# An antibody Fv against a Sneathia toxin domain

The surface this antibody covers is made mostly of loops, with some strand and a little helix, and it mixes acidic side chains with aromatic and aliphatic ones. It belongs to a polymorphic toxin type 50 domain-containing protein from Sneathia, of which the sequence shown may be a single domain.

Target: MKYNDSKKYVDLKTKAKTTVHSGKQGKHILGHNNYQGGSYVFDTVDIQDLVNKYAENEELKFKPDGNWNKVEIIEIDEYIGMYINKNKIEIYETKRFSIHYSKIGIHIVPRKEN

Starting design: VH: EVQLEQSGAELMKPGASVKISCKATGYDFTKSYIEWIKQRPGHSLEWIGEIKIKKGKVYYNEKVKGKVTFTADASSNTAYMQLSSLTSEDSAVYYCARRYGAFGYWGQGTTLTVSS VL: DIELTQSPATLSVTPGDSVSLSCRASQSVDYDLHWYQQKSHESPRLLIKYIFLRASGIPSRFSGSGSGTDFTLSINSVETEDFGVYFCQQHLKGTATFGGGTKLDIK

Backbone model:
Amino acid sequence: MKYNDSKKYVDLKTKAKTTVHSGKQGKHILGHNNYQGGSYVFDTVDIQDLVNKYAENEELKFKPDGNWNKVEIIEIDEYIGMYINKNKIEIYETKRFSIHYSKIGIHIVPRKEN
Amino acid sequence: EVQLEQSGAELMKPGASVKISCKATGYDFTKSYIEWIKQRPGHSLEWIGEIKIKKGKVYYNEKVKGKVTFTADASSNTAYMQLSSLTSEDSAVYYCARRYGAFGYWGQGTTLTVSS
Amino acid sequence: DIELTQSPATLSVTPGDSVSLSCRASQSVDYDLHWYQQKSHESPRLLIKYIFLRASGIPSRFSGSGSGTDFTLSINSVETEDFGVYFCQQHLKGTATFGGGTKLDIK
Repeated sequence: MKYNDSKKYVDLKTKAKTTVHSGKQGKHILGHNNYQGGSYVFDTVDIQDLVNKYAENEELKFKPDGNWNKVEIIEIDEYIGMYINKNKIEIYETKRFSIHYSKIGIHIVPRKEN
Repeated sequence: EVQLEQSGAELMKPGASVKISCKATGYDFTKSYIEWIKQRPGHSLEWIGEIKIKKGKVYYNEKVKGKVTFTADASSNTAYMQLSSLTSEDSAVYYCARRYGAFGYWGQGTTLTVSS
Repeated sequence: DIELTQSPATLSVTPGDSVSLSCRASQSVDYDLHWYQQKSHESPRLLIKYIFLRASGIPSRFSGSGSGTDFTLSINSVETEDFGVYFCQQHLKGTATFGGGTKLDIK
């Protein structure tokens, strides 16, 4: 579905990013049913607070499946989680995360350090 | 540098209540948990529970339910643990620790002696 | 609650020896497994976090390994300052537990 009206796009952005989706975020939370052994966010991190502070910088255009088609990578001055690459050779704390938007909520994923 | 300074040793009678303080410096007090840990002589470390400072949310070990109360005062960067209805089983060293992931910083410990 | 069982209870060594301390969890703790050192009359000190990562200021002779339910703290070439008690700890799902400890004694 294409949006040709910037006002509609902004309204959709505001709606979509107000709440962290527990199921999607759970893929990156130790002990959660959806966790499968990849990168994870420390349980001391207030994920909703991070999203509220850093997510306001872009207008979003959702794909028909309800996911955002852009990647936004944020670096902050504290470690937020563990980066684990797919073959589990690189495992380290990271200050970097990506914010993932969808129509049903937001989640973050720890990212590789530069 | 992160430091946790606990209140001094306490000598108490059975049935009394005591409040142990843990003053934090060197970091944003609201960005972490304060953990409370008990250690009786010759025993392992026993987790009592924690308080999430920003939200004031408390989590207690089920074994100490009704025995302990956690509070915090953000204006003084101080967390508190109150123990009630003291018995000799409460005689121990009590630690506070800052948790940001792991328990990275520990207070010096507060010795509590409960004696008739 | 997730129980952590440490072995051996006591390990007597001479400075320069290399040792391994075991910690077993009653169920998977994912990566949420940490190691602490407590010297006589001192507070515990964080050594290793998240199975593998040395805390700031911890010498490289300390290392952690393991996965799932079986974890190991290794000390290569023990120094006199390393004697004390070592605890593993988990904090998965909001409840923390410690192992019973392994005492590292001078032989």

All structures and binding effects here come from computation, and only experiments could confirm them. Numbering is sequential along each chain, without a standard antibody scheme. H: and L: mark the antibody's heavy and light chains, and residues without a prefix belong to the target.

At the start, the heavy chain forms salt bridges with Asp43, Asp46, Asp49 and Glu78 and rests against Thr44. The light chain covers Leu30, Tyr35, Tyr40, Phe42, Met82 and Ile84, and pairs with Glu93. Each step mutates the incumbent, the best design so far, and is compared with it.

## Step 1

What do H:Y33H in CDR-H1, L:D30Y in CDR-L1 and L:G94Q in CDR-L3 do together?

Prediction: Affinity rises, and all three mutations enter the incumbent. H:Tyr33 only leaned on Thr44, whereas histidine also hydrogen-bonds to the side chain and backbone of Asp43. That aspartate gains a salt bridge from H:Lys52, though the like-charged H:Glu50 comes close too. L:Tyr30 gives up its predecessor's contact with Leu30 and hydrogen bond to Gly31, lying instead against Tyr35 and Gly37. Position L:94 has no lasting contact either way. Both new rings plausibly help, but the credit cannot be divided.

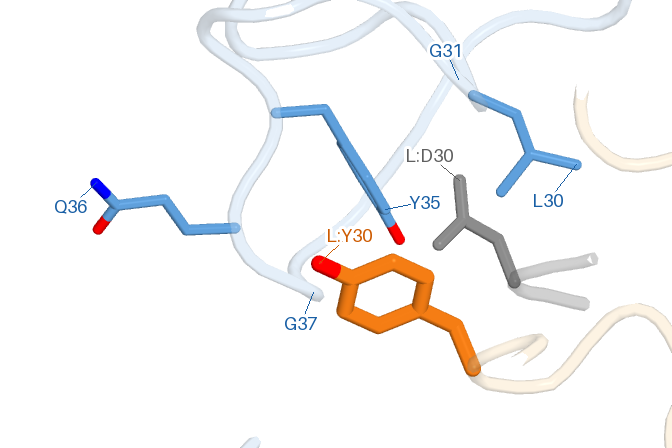
L:D30Y near Leu30, Gly31, Tyr35 and Gly37, with the old side chain gray, the new one orange and target residues blue. Only one of the repeated predictions is pictured each time, with dashes for its possible hydrogen bonds; some don't hold up in repeat predictions, and the text doesn't count them.

## Step 2

How does the design respond to H:K31N in CDR-H1 with L:Y30L in CDR-L1?

Prediction: The variant is expected to be a weaker binder and is set aside. Neutral asparagine hardly reaches Glu78, with which lysine formed a salt bridge. Leucine keeps Tyr35 but trades Gly37 for Leu30, and H:His33 loses a hydrogen bond to Asp43. The missing charge or the missing ring could be responsible.

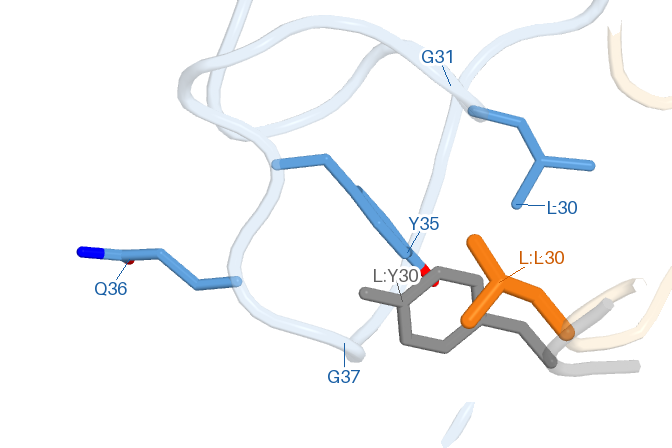
L:Y30L beside Leu30, Tyr35 and Gly37.

## Step 3

What follows from L:Y31L in CDR-L1 and L:K49R in the framework?

Prediction: The calculation strongly disfavors the pair, so the incumbent stays. L:Tyr31 lay against Ile84 and Ile91, and L:Lys49 paired with Glu93. Although the replacements preserve hydrophobicity and charge, the variant cannot be placed reliably on the target, leaving no new contacts to interpret.

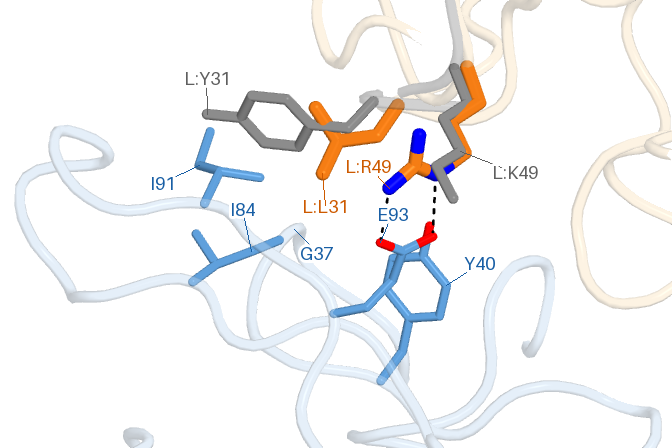
L:Y31L and L:K49R with Ile84, Ile91 and Glu93.

## Step 4

Where do H:S32A in CDR-H1 and H:K52R in CDR-H2 lead?

Prediction: Affinity rises, and both are carried forward. Arginine retains lysine's salt bridge to Asp43 and also packs against that residue, while H:Glu50 is no longer close to it. Alanine, like serine, merely grazes Thr44. The broad guanidinium group, well suited to a carboxylate, is the likelier contributor, though it is not tested alone.

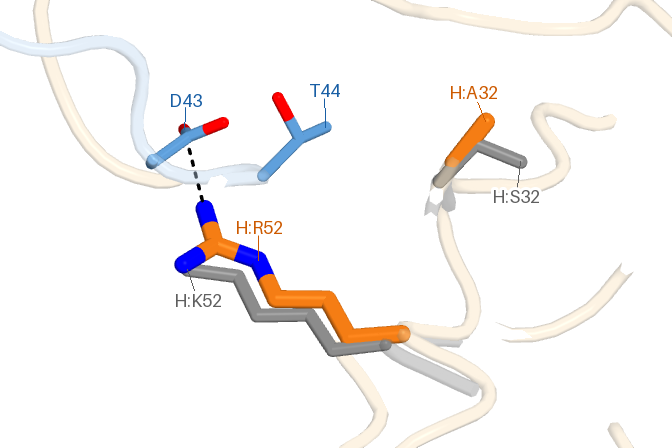
H:K52R and H:S32A near Asp43 and Thr44.

## Step 5

What happens with L:Y50M in CDR-L2 and L:L92E in CDR-L3?

Prediction: Affinity falls sharply, and neither is kept. L:Tyr50 spanned Phe42, Met82 and Glu93, and methionine misses the glutamate. L:Glu92 still touches Leu30 and replaces leucine's packing on Gly31 with hydrogen bonds to its backbone. Those bonds may not repay the loss of an aromatic face or the cost of placing a charge beside Leu30.

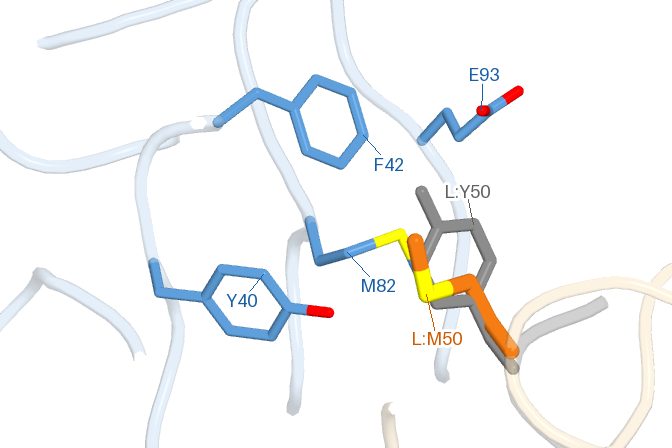
L:Y50M with Tyr40, Phe42, Met82 and Glu93.

## Step 6

How do two phenyl-based rings fare, through L:Y30F in CDR-L1 and L:L92Y in CDR-L3?

Prediction: Affinity is about level, and the incumbent remains. Phenylalanine covers Tyr35, Gln36 and Gly37 just as the incumbent's tyrosine does, suggesting that the hydroxyl is dispensable. L:Tyr92 adds Tyr35 to leucine's contacts with Leu30 and Gly31, with no evident net benefit.

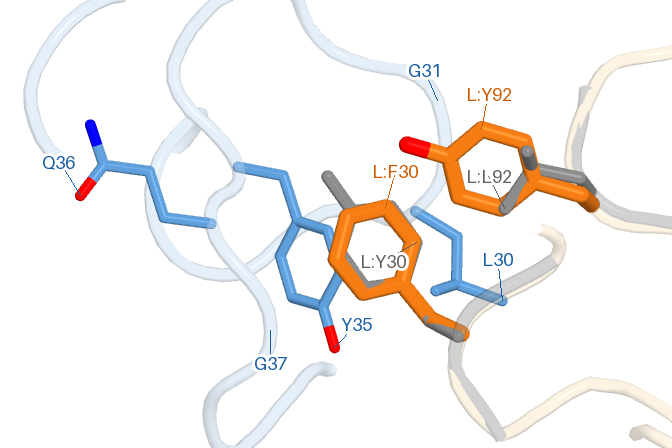
L:Y30F and L:L92Y along Leu30, Gly31, Tyr35, Gln36 and Gly37.

## Step 7

What comes of H:H33P in CDR-H1, L:Y30S in CDR-L1 and L:Y50V in CDR-L2?

Prediction: A much weaker binder is expected, and it is dropped. Proline keeps Thr44 but cannot donate histidine's hydrogen bonds to Asp43. Serine only brushes Leu30 and Tyr35, where tyrosine covered Tyr35 through Gly37, and valine retains just Met82. Contacts shrink at every mutated site, so none can be singled out.

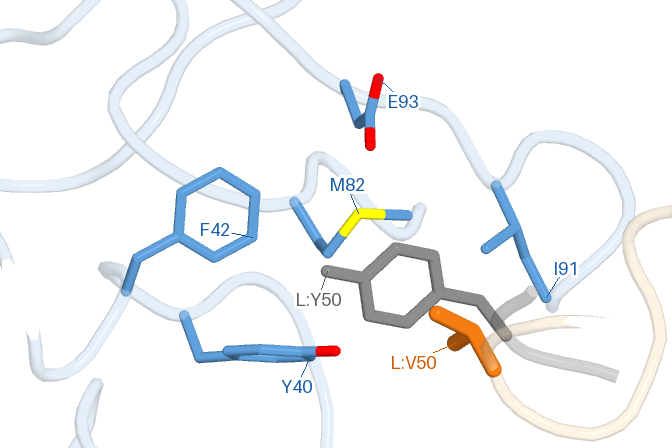
L:Y50V near Phe42, Met82 and Glu93.

## Step 8

What is the effect of L:Y31F and L:D32E in CDR-L1, with L:F52Y in CDR-L2?

Prediction: The calculation shows no clear preference, so the incumbent stands. The ring at L:31 still meets Ile84 and Ile91, and the one at L:52 still meets Ile91, as fits contacts made mainly through carbon. The longer L:Glu32 keeps Leu30 and reaches Tyr40 with a hydrogen bond, yet the set gains nothing overall.

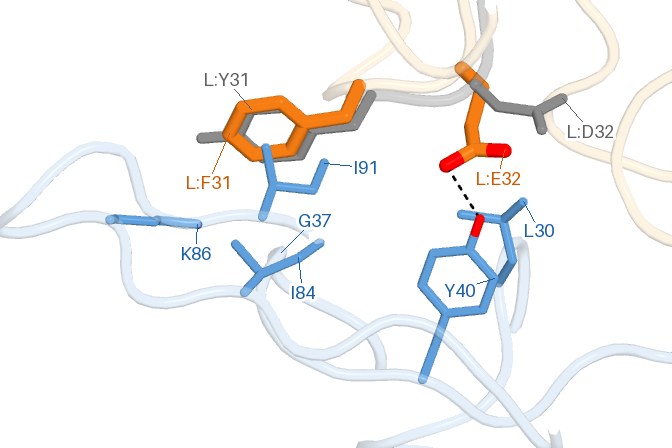
L:Y31F and L:D32E among Leu30, Tyr40, Ile84 and Ile91.

## Step 9

How does H:R99Y in CDR-H3 combine with L:Y30H in CDR-L1?

Prediction: Affinity falls steeply, and the pair is discarded. H:Tyr99 rests on Thr44 in place of arginine's salt bridge to Asp43, and H:His33 and H:Arg52 stop packing against that aspartate. L:His30 touches Leu30 and Tyr35 but leaves Gln36 and Gly37. Removing a positive charge may unsettle the whole cluster around Asp43.

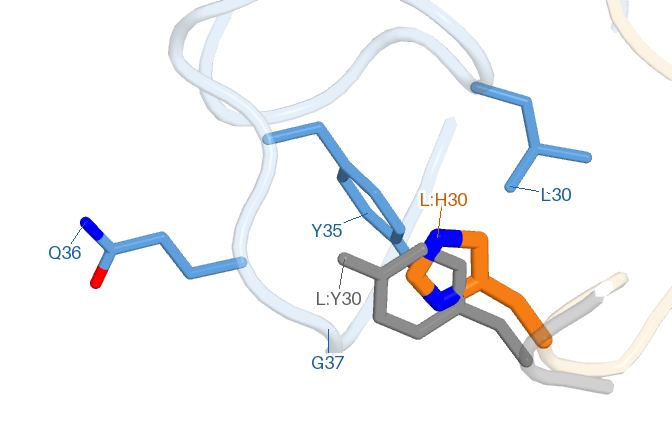
L:Y30H beside Leu30, Tyr35, Gln36 and Gly37.

## Step 10

And if L:Y30H is paired with H:A32G in CDR-H1?

Prediction: This variant is disfavored and also left behind. Histidine holds only Tyr35 of tyrosine's partners. Glycine skims Thr44 as alanine did, while H:Arg52 loses its packing on Asp43. The smaller, more polar ring may cover the target loop less well. The milder decline than in step 9 suggests that H:R99Y carried a cost of its own.

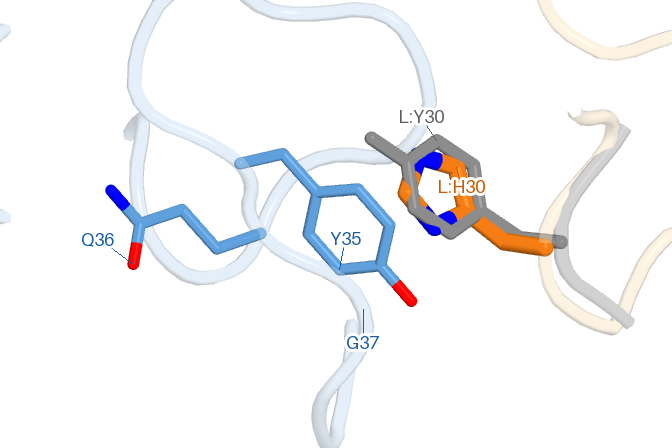
L:Y30H against Tyr35, Gln36 and Gly37.

## Step 11

What do arginines bring through H:Y100R in CDR-H3 and L:K49R in the framework?

Prediction: Affinity falls greatly, and the incumbent is retained. H:Tyr100 packed against Phe42, Thr44 and Tyr79 and hydrogen-bonded to the Tyr79 backbone, while L:Lys49 paired with Glu93. No dependable bound arrangement emerges for the variant. Arginine may be a poor substitute in that aromatic setting, but L:K49R also appeared in step 3, so either could be at fault.

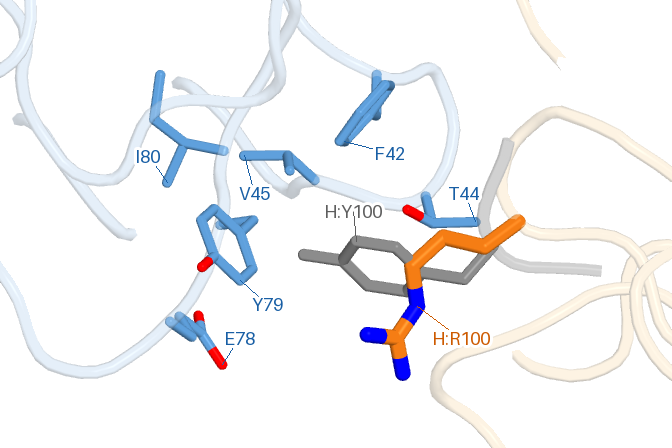
H:Y100R near Phe42, Thr44 and Tyr79.

## Step 12

What results from two valines, H:A102V in CDR-H3 and L:L92V in CDR-L3?

Prediction: A stronger binder is expected, and it becomes the incumbent. Neither residue at H:102 stays in touch with the target. L:Val92 keeps Leu30 and lets go of Gly31. Elsewhere, L:Lys49 adds packing against Glu93 and L:Tyr30 leaves Gln36. These small shifts do not explain the gain.

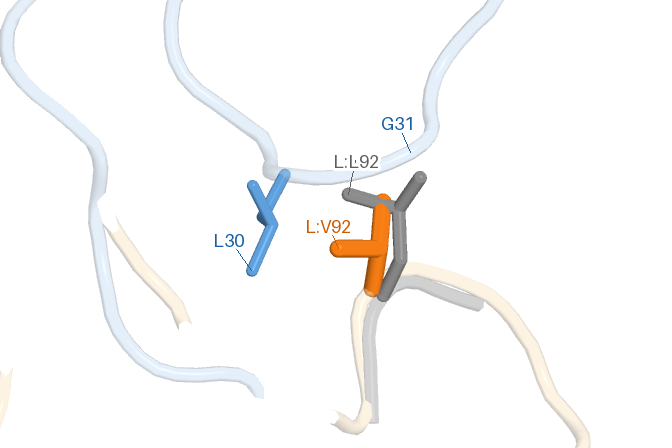
L:L92V beside Leu30 and Gly31.

## Step 13

How do H:R52A in CDR-H2, H:Y100D in CDR-H3 and L:Y50R in CDR-L2 play out?

Prediction: The set is heavily disfavored and goes no further. Alanine abandons Asp43, and H:His33 loses its hold there as well. H:Asp100 scarcely meets Thr44 and gives up Phe42 and Tyr79. L:Arg50 keeps Phe42 and Met82, hydrogen-bonds to Tyr40 and forms a salt bridge with Glu93. Any benefit from these is probably swamped by the heavy-chain losses.

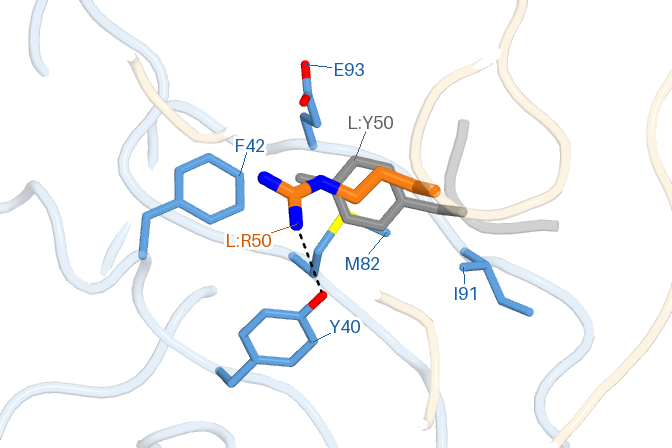
L:Y50R with Tyr40, Phe42, Met82 and Glu93.

## Step 14

What if H:H33Y restores the original CDR-H1 tyrosine, alongside L:I51A in CDR-L2?

Prediction: Affinity falls, so histidine and isoleucine stay. Tyrosine still packs against Asp43 and Thr44, but it hydrogen-bonds to the aspartate's backbone instead of its side chain, and H:Arg52 loses its packing there. Together with step 1, this suggests that histidine suits the carboxylate better. Position L:51 has no lasting target contact, though an indirect effect remains possible.

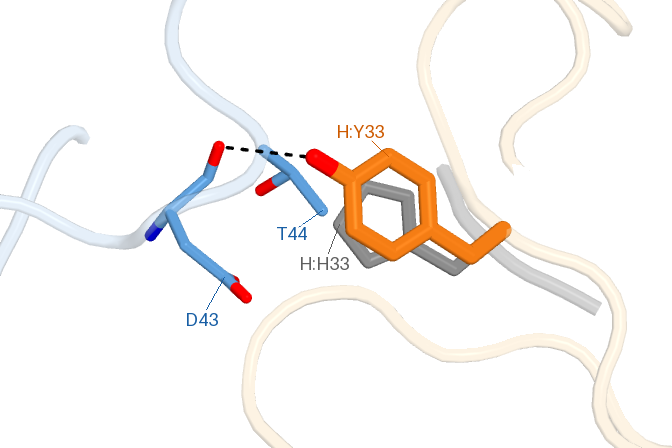
H:H33Y at Asp43 and Thr44.

## Step 15

What is the outcome of H:Y100R in CDR-H3, L:Y30I in CDR-L1 and L:Y50W in CDR-L2?

Prediction: This is expected to be a far weaker binder, and the incumbent holds. The mutations remove tyrosines that covered Tyr79, the Tyr35 loop and Met82, as well as Phe42. The variant's placement is too uncertain to yield contacts. H:Y100R is shared with step 11, which raises suspicion without isolating it.

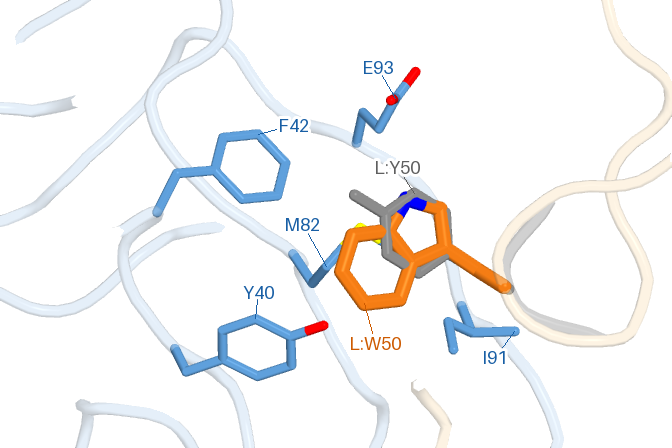
L:Y50W, with the variant laid onto the earlier design's pose, near Tyr40, Phe42, Met82 and Glu93.

## Step 16

How does L:Y30F in CDR-L1 fare with L:Y50E in CDR-L2?

Prediction: The calculation disfavors the pair, and it is not adopted. Phenylalanine keeps Tyr35 and Gly37 and adds Gln36. Glutamate retains Met82 and hydrogen-bonds to Tyr40, but loses Phe42 and Glu93. Since L:Y30F appeared tolerable in step 6, the likelier cause is trading a ring for a negative charge near Glu93.

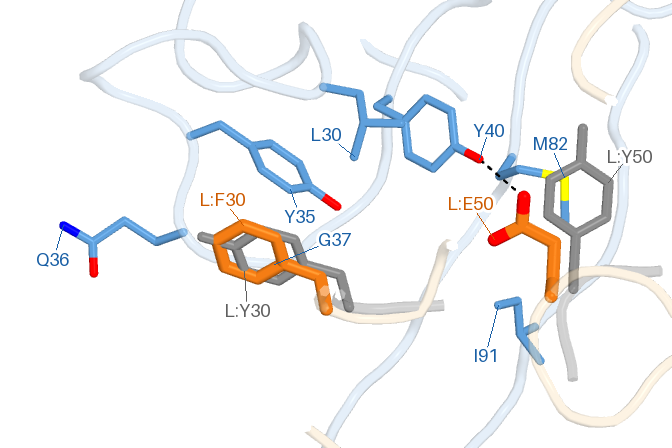
L:Y50E and L:Y30F with Tyr35, Gln36, Gly37, Tyr40 and Met82.

## Step 17

What do L:Y30V in CDR-L1 and L:F52P in CDR-L2 produce?

Prediction: Affinity falls a long way, and both are rejected. Valine keeps Tyr35 but exchanges Gly37 for Leu30, as leucine did in step 2. Proline loses phenylalanine's contact with Ile91 and might also distort the loop. Either lost ring could matter.

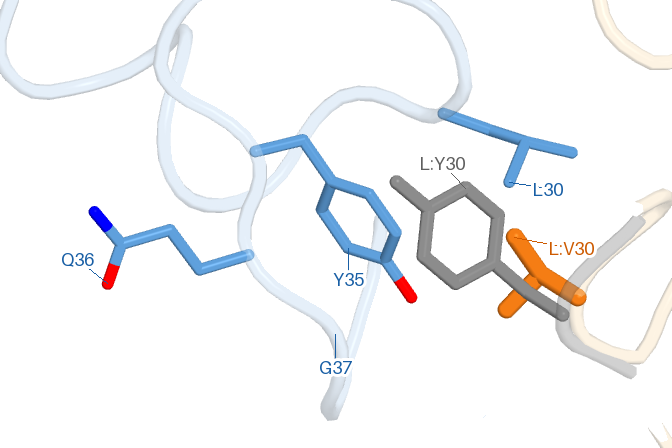
L:Y30V near Leu30, Tyr35 and Gly37.

## The resulting design

The best design overall comes from step 12. It carries H:S32A, H:Y33H, H:K52R, H:A102V, L:D30Y, L:L92V and L:G94Q, has a confidently modelled interface, and is predicted to bind far more strongly than the start.

Final design: VH: EVQLEQSGAELMKPGASVKISCKATGYDFTKAHIEWIKQRPGHSLEWIGEIRIKKGKVYYNEKVKGKVTFTADASSNTAYMQLSSLTSEDSAVYYCARRYGVFGYWGQGTTLTVSS VL: DIELTQSPATLSVTPGDSVSLSCRASQSVYYDLHWYQQKSHESPRLLIKYIFLRASGIPSRFSGSGSGTDFTLSINSVETEDFGVYFCQQHVKQTATFGGGTKLDIK

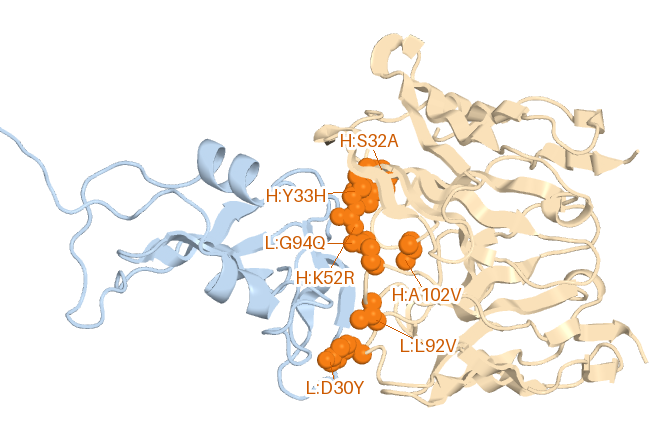
The whole final complex, with the target pale blue, the binder pale orange and side chains that differ from the start shown as orange spheres.

## What this target wants

Because mutations come in groups, preferences at individual positions are inferences. On the acidic side, the predictions favor surrounding Asp43 with a hydrogen-bonding histidine at H:33 and arginines at H:52 and H:99. They also favor keeping H:Lys31 opposite Glu78 and L:Lys49 opposite Glu93. H:Lys54 bridges Asp46 and Asp49 but is never varied.

Elsewhere, the predictions favor aromatic rings: H:Tyr100 against Phe42, Thr44 and Tyr79, L:Tyr50 across Phe42 and Met82, and tyrosine or phenylalanine at L:30 over Tyr35 and Gly37. Either of those rings appears acceptable at L:31 and L:52, by Ile91. Beside Leu30, an uncharged residue suits L:92, with valine in the favored design.

The calculations argue against removing positive charges from the acidic patch, or exchanging these rings for small, aliphatic or charged side chains. Arginine at L:49 appears only in strongly disfavored variants. A new hydrogen bond or salt bridge is no assurance of higher predicted affinity when existing packing is lost along with it.